# Reading a nanobody interface with a DjlA domain protein

The target is a co-chaperone DjlA N-terminal domain-containing protein from a Deltaproteobacteria bacterium, possibly a single domain of it: MQIDNIQLMAIIMQVLGVDGNLTDDEIEAIEGEAMLLGIDDKGFKKVINLINKTEDAKDILKGIDAFDEKLFTMQEIYKVLHSKNKISKLEREAAEWIRESLKLSDKVAKRLETIVKKMKKLSSELDALYSQCKI

The starting binder is a 121-residue nanobody: EVQLVESGGGLVQAGGFLRLSCELRGSIFDTLASAWFRQAPGKEREFVAGMGAFPVYAEFVKGRFTISRDNAKSTVYLQMSSLKPEDTAIYFCARLVIKRTGGRLSYFTYWGRGTQVTVSS

Folding the sequences together gives this model.
């Protein structure tokens, strides 16, 4: 599986910035995802350039054709959305537009989102256990 | 100095159309997203439409408005059709600029002064 990390970051930022505004939670999510994808300052500039150069909305998804690429794209979107306290209706609609445009089935995507939520819950439980040692 | 210059507002009959324009002037930063908001008297400012790479619309738009951009002109448009008296408001352009320098994220939303749209019955 080979997804362009510049492209993936651009897709995620479009979902988070969909209403032309960013919250502190969304800034934290952007910083975290950039770190995970290895996006440095030069890479971030490439991400913004890609967004600004896209004339046809579906072109931002160009080349994401294999099932595992589609799955990973949606996995990262759901992971970022669920890292926040609240997911807005507009963010949900943007994520749904991407799923439909990738032609990933609704059933697979719903199962994936459930898995992402469970992974977050387990990670939080583990973090809580480690925090008990601080005292 | 960075300015958003809105134009295209005015008085129009119900069922009519207008095209709003929002030109970014001055030093141009990388834009993550552009958006249109509106505010009717005595009401809170509400989201109308936004776009970065793809457009998003408030539900009340119901296919009547189209957001678009022309990157060569640094301009964002709102094509409005099937206008209703309920669309009467001041329409504001917003642009969210974001960049990362020295490992630090900076962002800022620029707002225009707004343009009046009045839809008569």
């Amino acid at each position: 599986m080979q997804i362009d990390n510049i492209q993936l970051m651009a897709i995620i930022m479009q979902v988070l910035g969909v209403d032309g505004n960013l919250t502190d939670d969304e800034i934290e999510a952007i910083e975290g995802e950039a770190m995970l994808l290895g996006i440095d300052d030069k890479g971030f500039k490439k991400v913004i350039n890609l967004i600004n150069k896209t004339e046809d909305a579906k072109d931002i998804l160009k080349g994401i054709d294999a099932f595992d690429e589609k799955l990973f794209t949606m996995q990262e979107i759901y992971k970022v959305l669920h890292s926040k306290n609240k997911i807005s209706k507009l963010e949900r609609e943007a994520a749904e537009w991407i799923r439909e445009s990738l032609k990933l089935s609704d059933k697979v995507a719903k199962r994936l989102e459930t898995i992402v939520k469970k992974m977050k819950k387990l990670s939080s439980e583990l973090d809580a256990l480690y925090s008990q040692c601080k005292i | 100095e960075v300015q958003l210059v809105e134009s295209g507002g005015g008085l129009v009959q119900a069922g009519g159309f207008l095209r709003l324009s929002c030109e970014l002037r001055g030093s141009i930063f990388d834009t993550l997203a552009s958006a249109w908001f509106r505010q009717a008297p005595g009401k809170e400012r509400e989201f109308v439409a936004g776009m970065g790479a793809f457009p998003v619309y408030a539900e009340f738009v119901k296919g009547r408005f189209t957001i678009s951009r022309d990157n060569a002109k640094s301009t964002v448009y709102l094509q409005m059709s099937s206008l209703k008296p309920e669309d009467t408001a001041i329409y504001f352009c917003a642009r969210l600029v974001i960049k990362r320098t020295g490992g630090r994220l900076s962002y800022f939303t620029y707002w225009g002064r707004g343009t009046q749209v009045t839809v008569s019955s």

The site is largely helical. The nanobody's second binding loop, CDR2, sits around target Gln14 and reaches Ala94 and Trp97. CDR3 covers a hydrophobic patch formed by target Ile27, Ile30, Phe44 and Ile48, bordered by acidic Glu31 and Asp41. CDR1 and the framework hydrogen-bond to target Asn52.

All structures and binding changes here are computed predictions, not measurements. Each candidate modifies the baseline, meaning the best design so far. Numbering is sequential along each chain and follows no antibody scheme.

## CDR2 at target Gln14

The first candidate, Gly52Tyr, replaces a glycine whose backbone hydrogen-bonds to target Gln14. Calculations indicate that it strongly disfavors complex formation. No reliable bound structure emerges, but there may be too little room here for a ring.

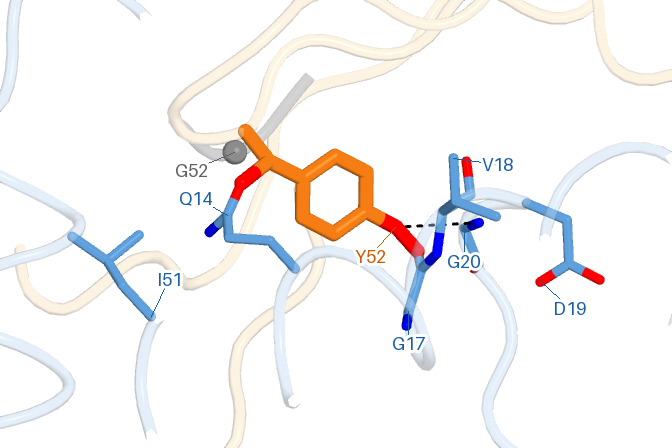
Gly52Tyr near target Gln14, Val18 and Asp19, with the old residue in gray, the new one in orange and target residues in blue. These views use one predicted model apiece and draw its polar contacts as dashes; the text goes by what most predictions agree on, which may be fewer bonds.

Ala53Trp alters the neighbor, which bonds to target Gln14 through its backbone and rests against Gln14, Thr54 and Ile60. Benchmarked against the baseline, it ranks lower for predicted binding. Its placement is uncertain; tryptophan plausibly exceeds the available space.

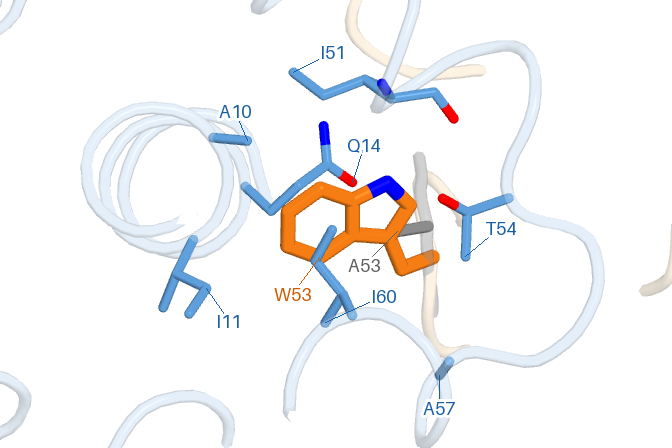
Ala53Trp among target Gln14, Thr54, Ala57 and Ile60.

## CDR3 across the hydrophobic patch

Ile98Leu and Gly102Asp come together. Binder Ile98 contacts target Met13, Phe44 and Ile48, while the Gly102 backbone bonds to target Asp41. Set against the baseline, the pair's modelled binding is inferior. No dependable structure separates their effects, although altered packing or repulsion from target Asp41 could contribute.

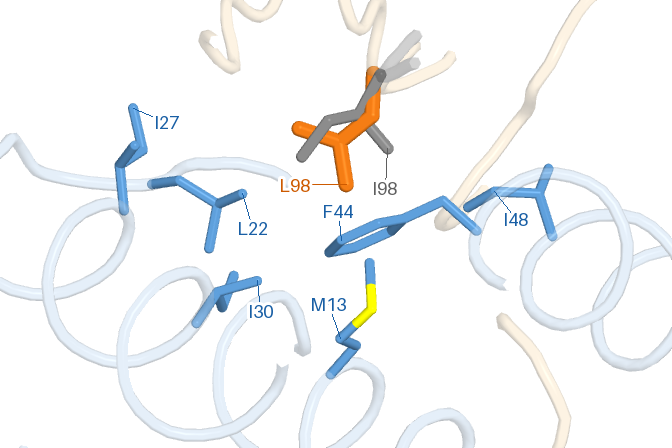
Ile98Leu beside target Met13, Phe44 and Ile48.

Tyr107Thr removes a ring that lies against target Ile27. For this binder, the substitution is predicted to be roughly neutral, and it is not kept. Threonine only grazes target Leu22, suggesting that the ring's packing contributes little.

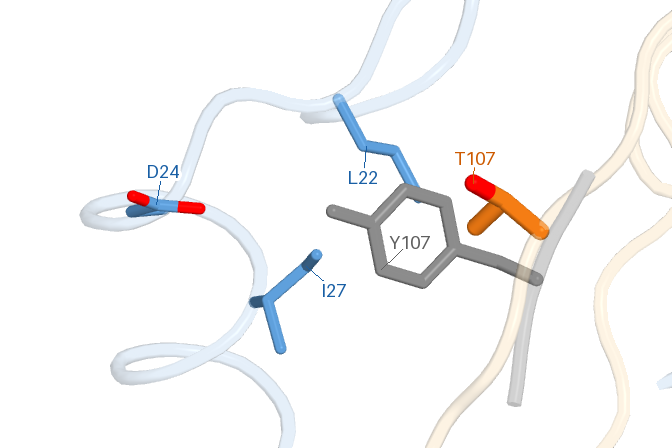
Tyr107Thr near target Leu22, Asp24 and Ile27.

Arg100Phe replaces an arginine that forms a salt bridge with target Asp41, bonds to the Ile39 backbone and touches Phe44. Afterward, the binder is expected to hold on more tightly than the baseline does. The ring meets target Glu31, Ala34, Asp40 and Phe44, though a few contacts elsewhere disappear. Burying nonpolar surface may be worth more here than a salt bridge competing with water. Phe100 joins the baseline.

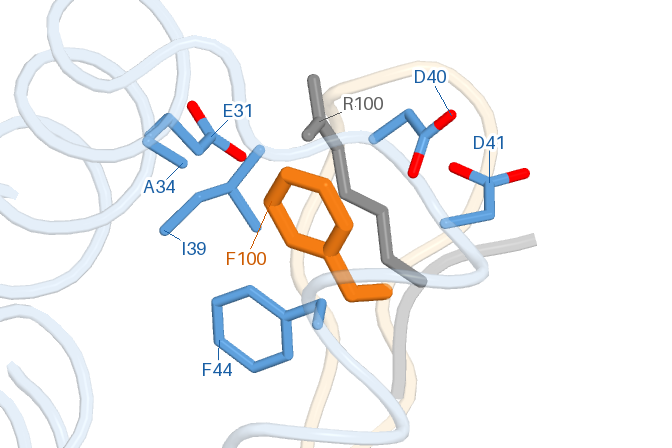
Arg100Phe with target Glu31, Ala34, Asp41 and Phe44.

## CDR2 between target Ile60 and Trp97

Phe54Ser changes a residue touching the target's Gln14, Ala57, Ala94, Trp97 and Ile98. Calculations indicate that it disfavors complex formation. Serine retains only the Trp97 contact, and is probably too small and polar for this mostly hydrophobic surface.

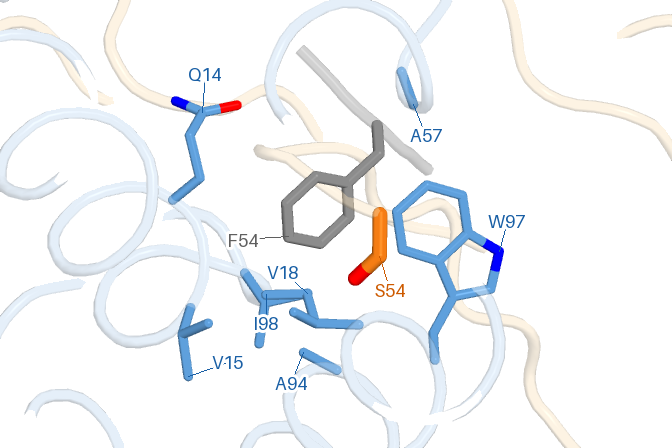
Phe54Ser facing target Gln14, Ala94 and Trp97.

The next candidate combines Ala53Leu with Leu105Val in CDR3. Ala53 sits against target Gln14, Thr54 and Ile60, and Leu105 against target Ile27, Ile30, Glu31 and Phe44. The pair ranks about level with the baseline for predicted binding and is set aside. Leu53 adds target Ile51 and Ala57, while Val105 loses target Phe44 and binder Phe54 loses target Ala57. Gains and losses may cancel.

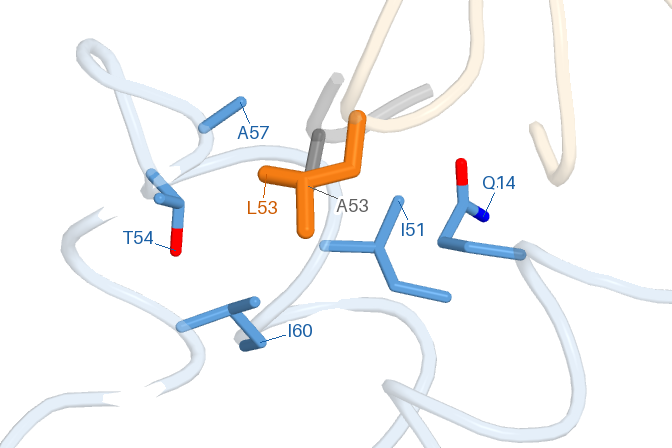
Ala53Leu among target Gln14, Ile51, Thr54, Ala57 and Ile60.

Ala53Leu is then paired with Phe54Val, changing both the alanine beside target Ile60 and the ring spanning target Ala57 and Trp97. Compared with the baseline, computed binding is superior. Leu53 again reaches target Ile51 and Ala57. Val54 keeps target Gln14, Ala94 and Trp97 and adds a backbone hydrogen bond to Gln14. A smaller hydrophobic neighbor may help leucine settle, although neither substitution is tested alone. Both are carried forward.

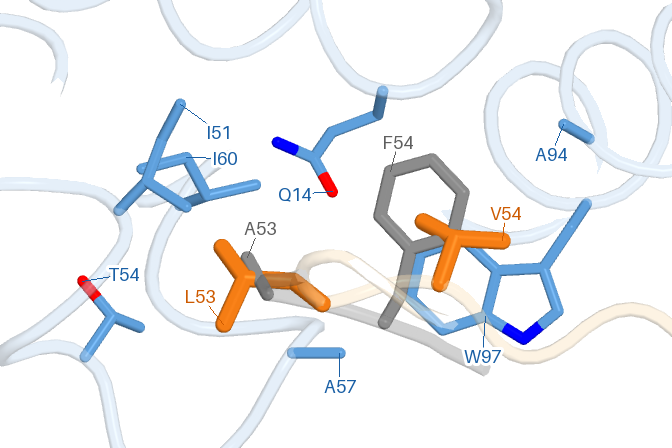
Ala53Leu and Phe54Val with target Gln14, Ile60, Ala94 and Trp97.

## Along CDR2 and CDR3

Val54Phe with Tyr107Phe replaces the valine against target Gln14, Ala94 and Trp97, plus a tyrosine that now touches target Leu22 and Ile27 and bonds to the Leu22 backbone. The combination is predicted to hinder binding severely. No trustworthy arrangement is found. Crowding beside binder Leu53 is conceivable, but Leu53 and Phe54 coexist without a net penalty in an earlier candidate, so the cause remains unclear.

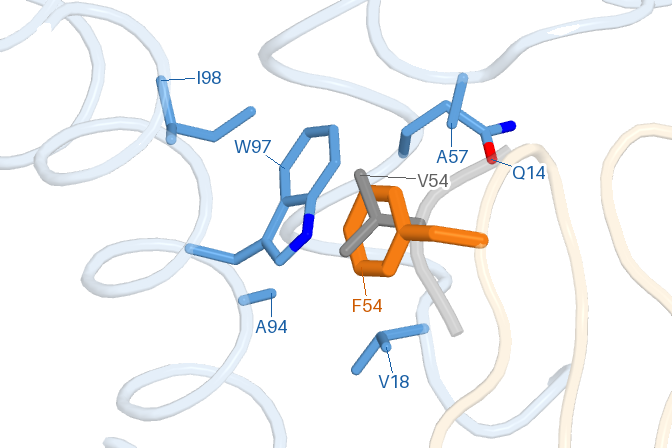
Val54Phe near target Gln14, Ala57, Ala94 and Trp97.

Gly52Asp, Leu53Phe and Phe100Leu arrive together. Gly52 now just brushes target Gln14, Leu53 nestles among target Ile51, Ala57 and Ile60, and Phe100 lies against target Ala34 and Phe44. With these substitutions, the binder is expected to hold on far more loosely than the baseline does. The complex cannot be modelled confidently. Overfilling CDR2 would fit the earlier results at positions 52 and 53, but no single substitution can be blamed.

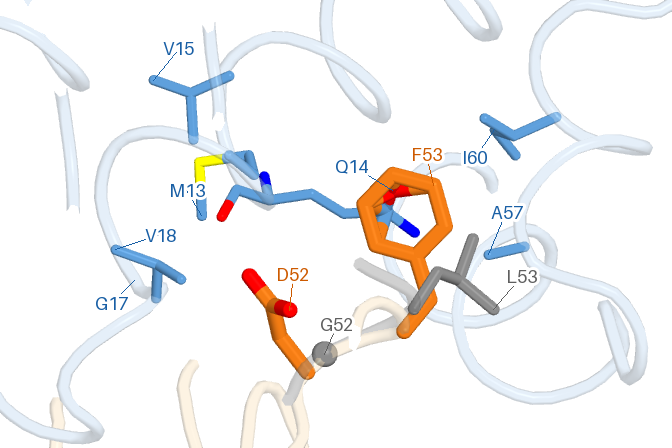
Leu53Phe and Gly52Asp near target Gln14, Val18, Ala57 and Ile60.

Leu105Val and Tyr107Val shrink the leucine against target Ile27, Ile30, Glu31 and Phe44 and the tyrosine against target Leu22 and Ile27. Calculations indicate that the pair is about neutral toward complex formation, so the baseline stays. Val105 loses target Phe44, and Val107 keeps its packing partners without the hydrogen bond. That bond therefore seems dispensable.

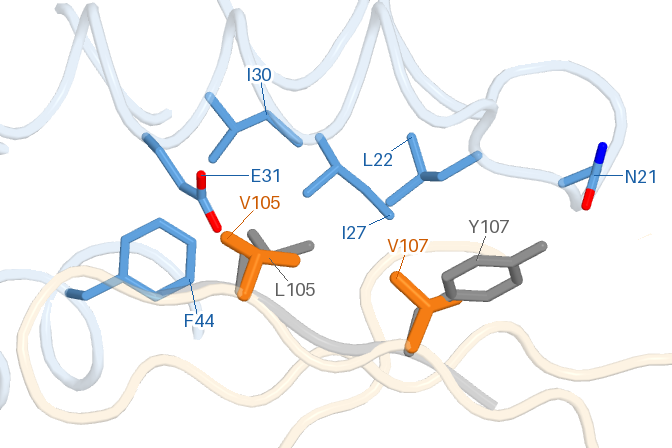
Leu105Val and Tyr107Val over target Leu22, Ile27, Ile30 and Phe44.

Pro55Thr alters a CDR2 residue with no persistent target contact. Benchmarked against the baseline, it ranks far lower for predicted binding. Threonine makes no lasting contact either, but binder Val54 loses its packing against target Gln14, Val56 against target Ala94, and Phe37 against target Asp19. Proline's constrained backbone probably holds the loop in a useful shape.

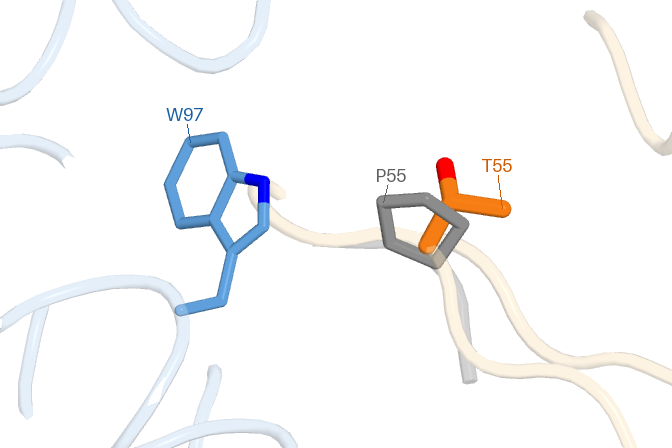
Pro55Thr with target Trp97.

## CDR3 around target Asp41, and CDR1

Thr101His replaces a residue that only skims target Asp41. Its modelled binding is essentially indistinguishable from the baseline's, and it is not adopted. Histidine hydrogen-bonds to Asp41, while binder Phe37 loses target Asp19. The new bond may do little more than replace bonds to water.

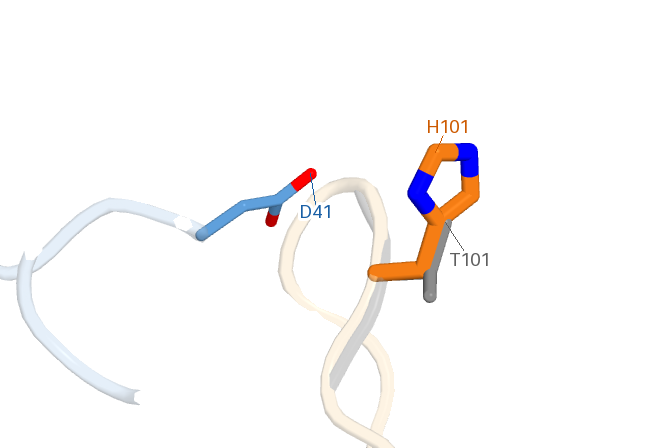
Thr101His beside target Asp41.

Another candidate combines Thr31Ile, Thr101Ser and Leu105Trp. In CDR1, the Thr31 backbone bonds to target Asn52. Thr101 lies by target Asp41, and Leu105 covers target Ile27, Ile30, Glu31 and Phe44. Together, the substitutions are predicted to help binding. Ile31 keeps the backbone bond, Ser101 has no stable contact, and Trp105 hydrogen-bonds to target Asp41 while lying against Phe44 and Lys45. Salt bridges to target Lys89 and Glu93 disappear. Tryptophan's broad ring and NH donor plausibly suit this mixed surface, but its contribution is not isolated. All three enter the baseline.

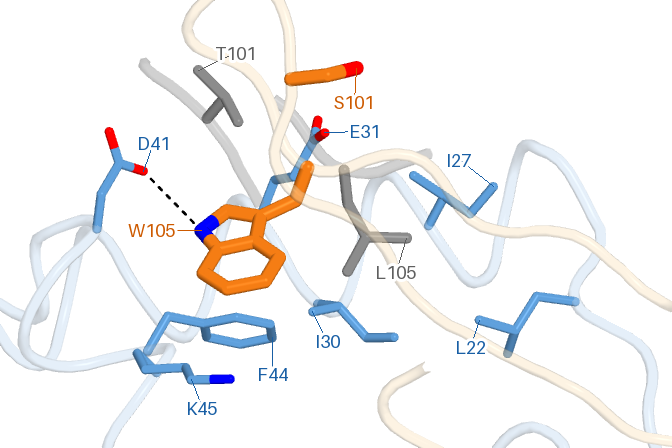
Leu105Trp and Thr101Ser with target Asp41, Phe44 and Lys45.

Ile98Arg and Trp105Thr replace the isoleucine on target Phe44 and Ile48 and the tryptophan on target Asp41, Phe44 and Lys45. Afterward, the binder's predicted hold is far looser than the baseline's. Arg98 keeps its packing partners and forms salt bridges with target Glu31 and Asp41, but Thr105 scarcely reaches Glu31, and binder Ile31 and Val56 lose contacts. The new charge pairs apparently cannot repay the lost packing and the cost of taking arginine out of water.

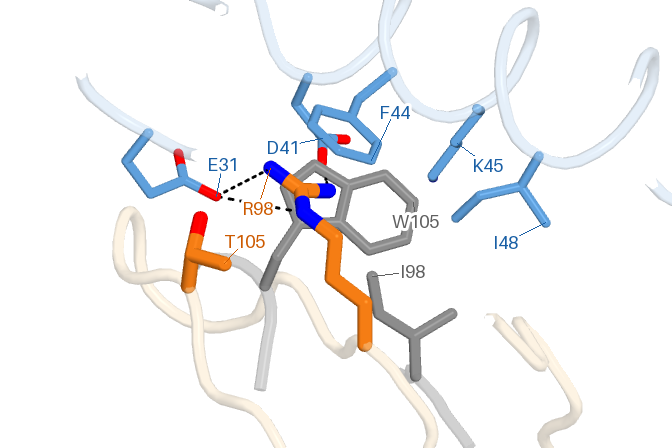
Ile98Arg and Trp105Thr near target Glu31, Asp41, Phe44 and Ile48.

## The whole interface

The best design carries Thr31Ile, Ala53Leu, Phe54Val, Arg100Phe, Thr101Ser and Leu105Trp. Its predicted binding is far better than the starting nanobody's, and its interface is modelled with confidence.

Its sequence is: EVQLVESGGGLVQAGGFLRLSCELRGSIFDILASAWFRQAPGKEREFVAGMGLVPVYAEFVKGRFTISRDNAKSTVYLQMSSLKPEDTAIYFCARLVIKFSGGRWSYFTYWGRGTQVTVSS

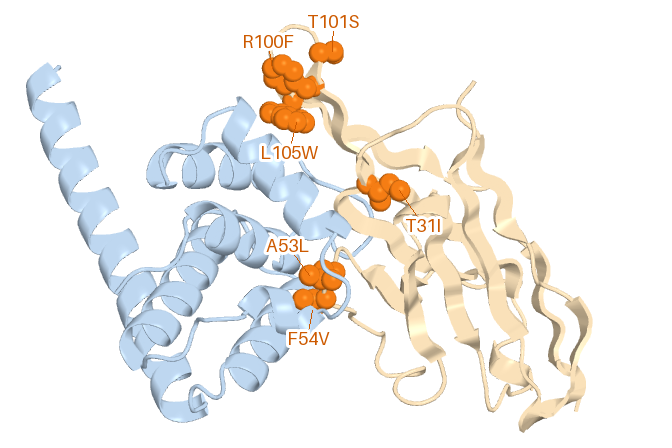
The final complex, with the target in pale blue, the binder in pale orange and side chains that differ from the start as orange spheres.

In CDR2, the predictions favor moderately sized hydrophobic side chains: leucine at 53 paired with valine at 54, both making backbone hydrogen bonds to target Gln14, flanked by unchanged Gly52 and Pro55. In CDR3, they favor isoleucine at 98 against target Phe44 and Ile48, phenylalanine at 100 and, alongside Ile31 and Ser101, tryptophan at 105. Binder positions 101 and 107 accept several side chains. Unchanged framework residues complete the interface, with Phe37 and Phe47 against target Asp19, and Arg69 and Asn71 bonding to the target backbone around Asn52.

The predictions argue against bulky rings at binder positions 52 and 53, a small polar residue at 54, and losing the proline at 55. They also caution against giving up hydrophobic packing for salt bridges, even beside the target's acidic residues.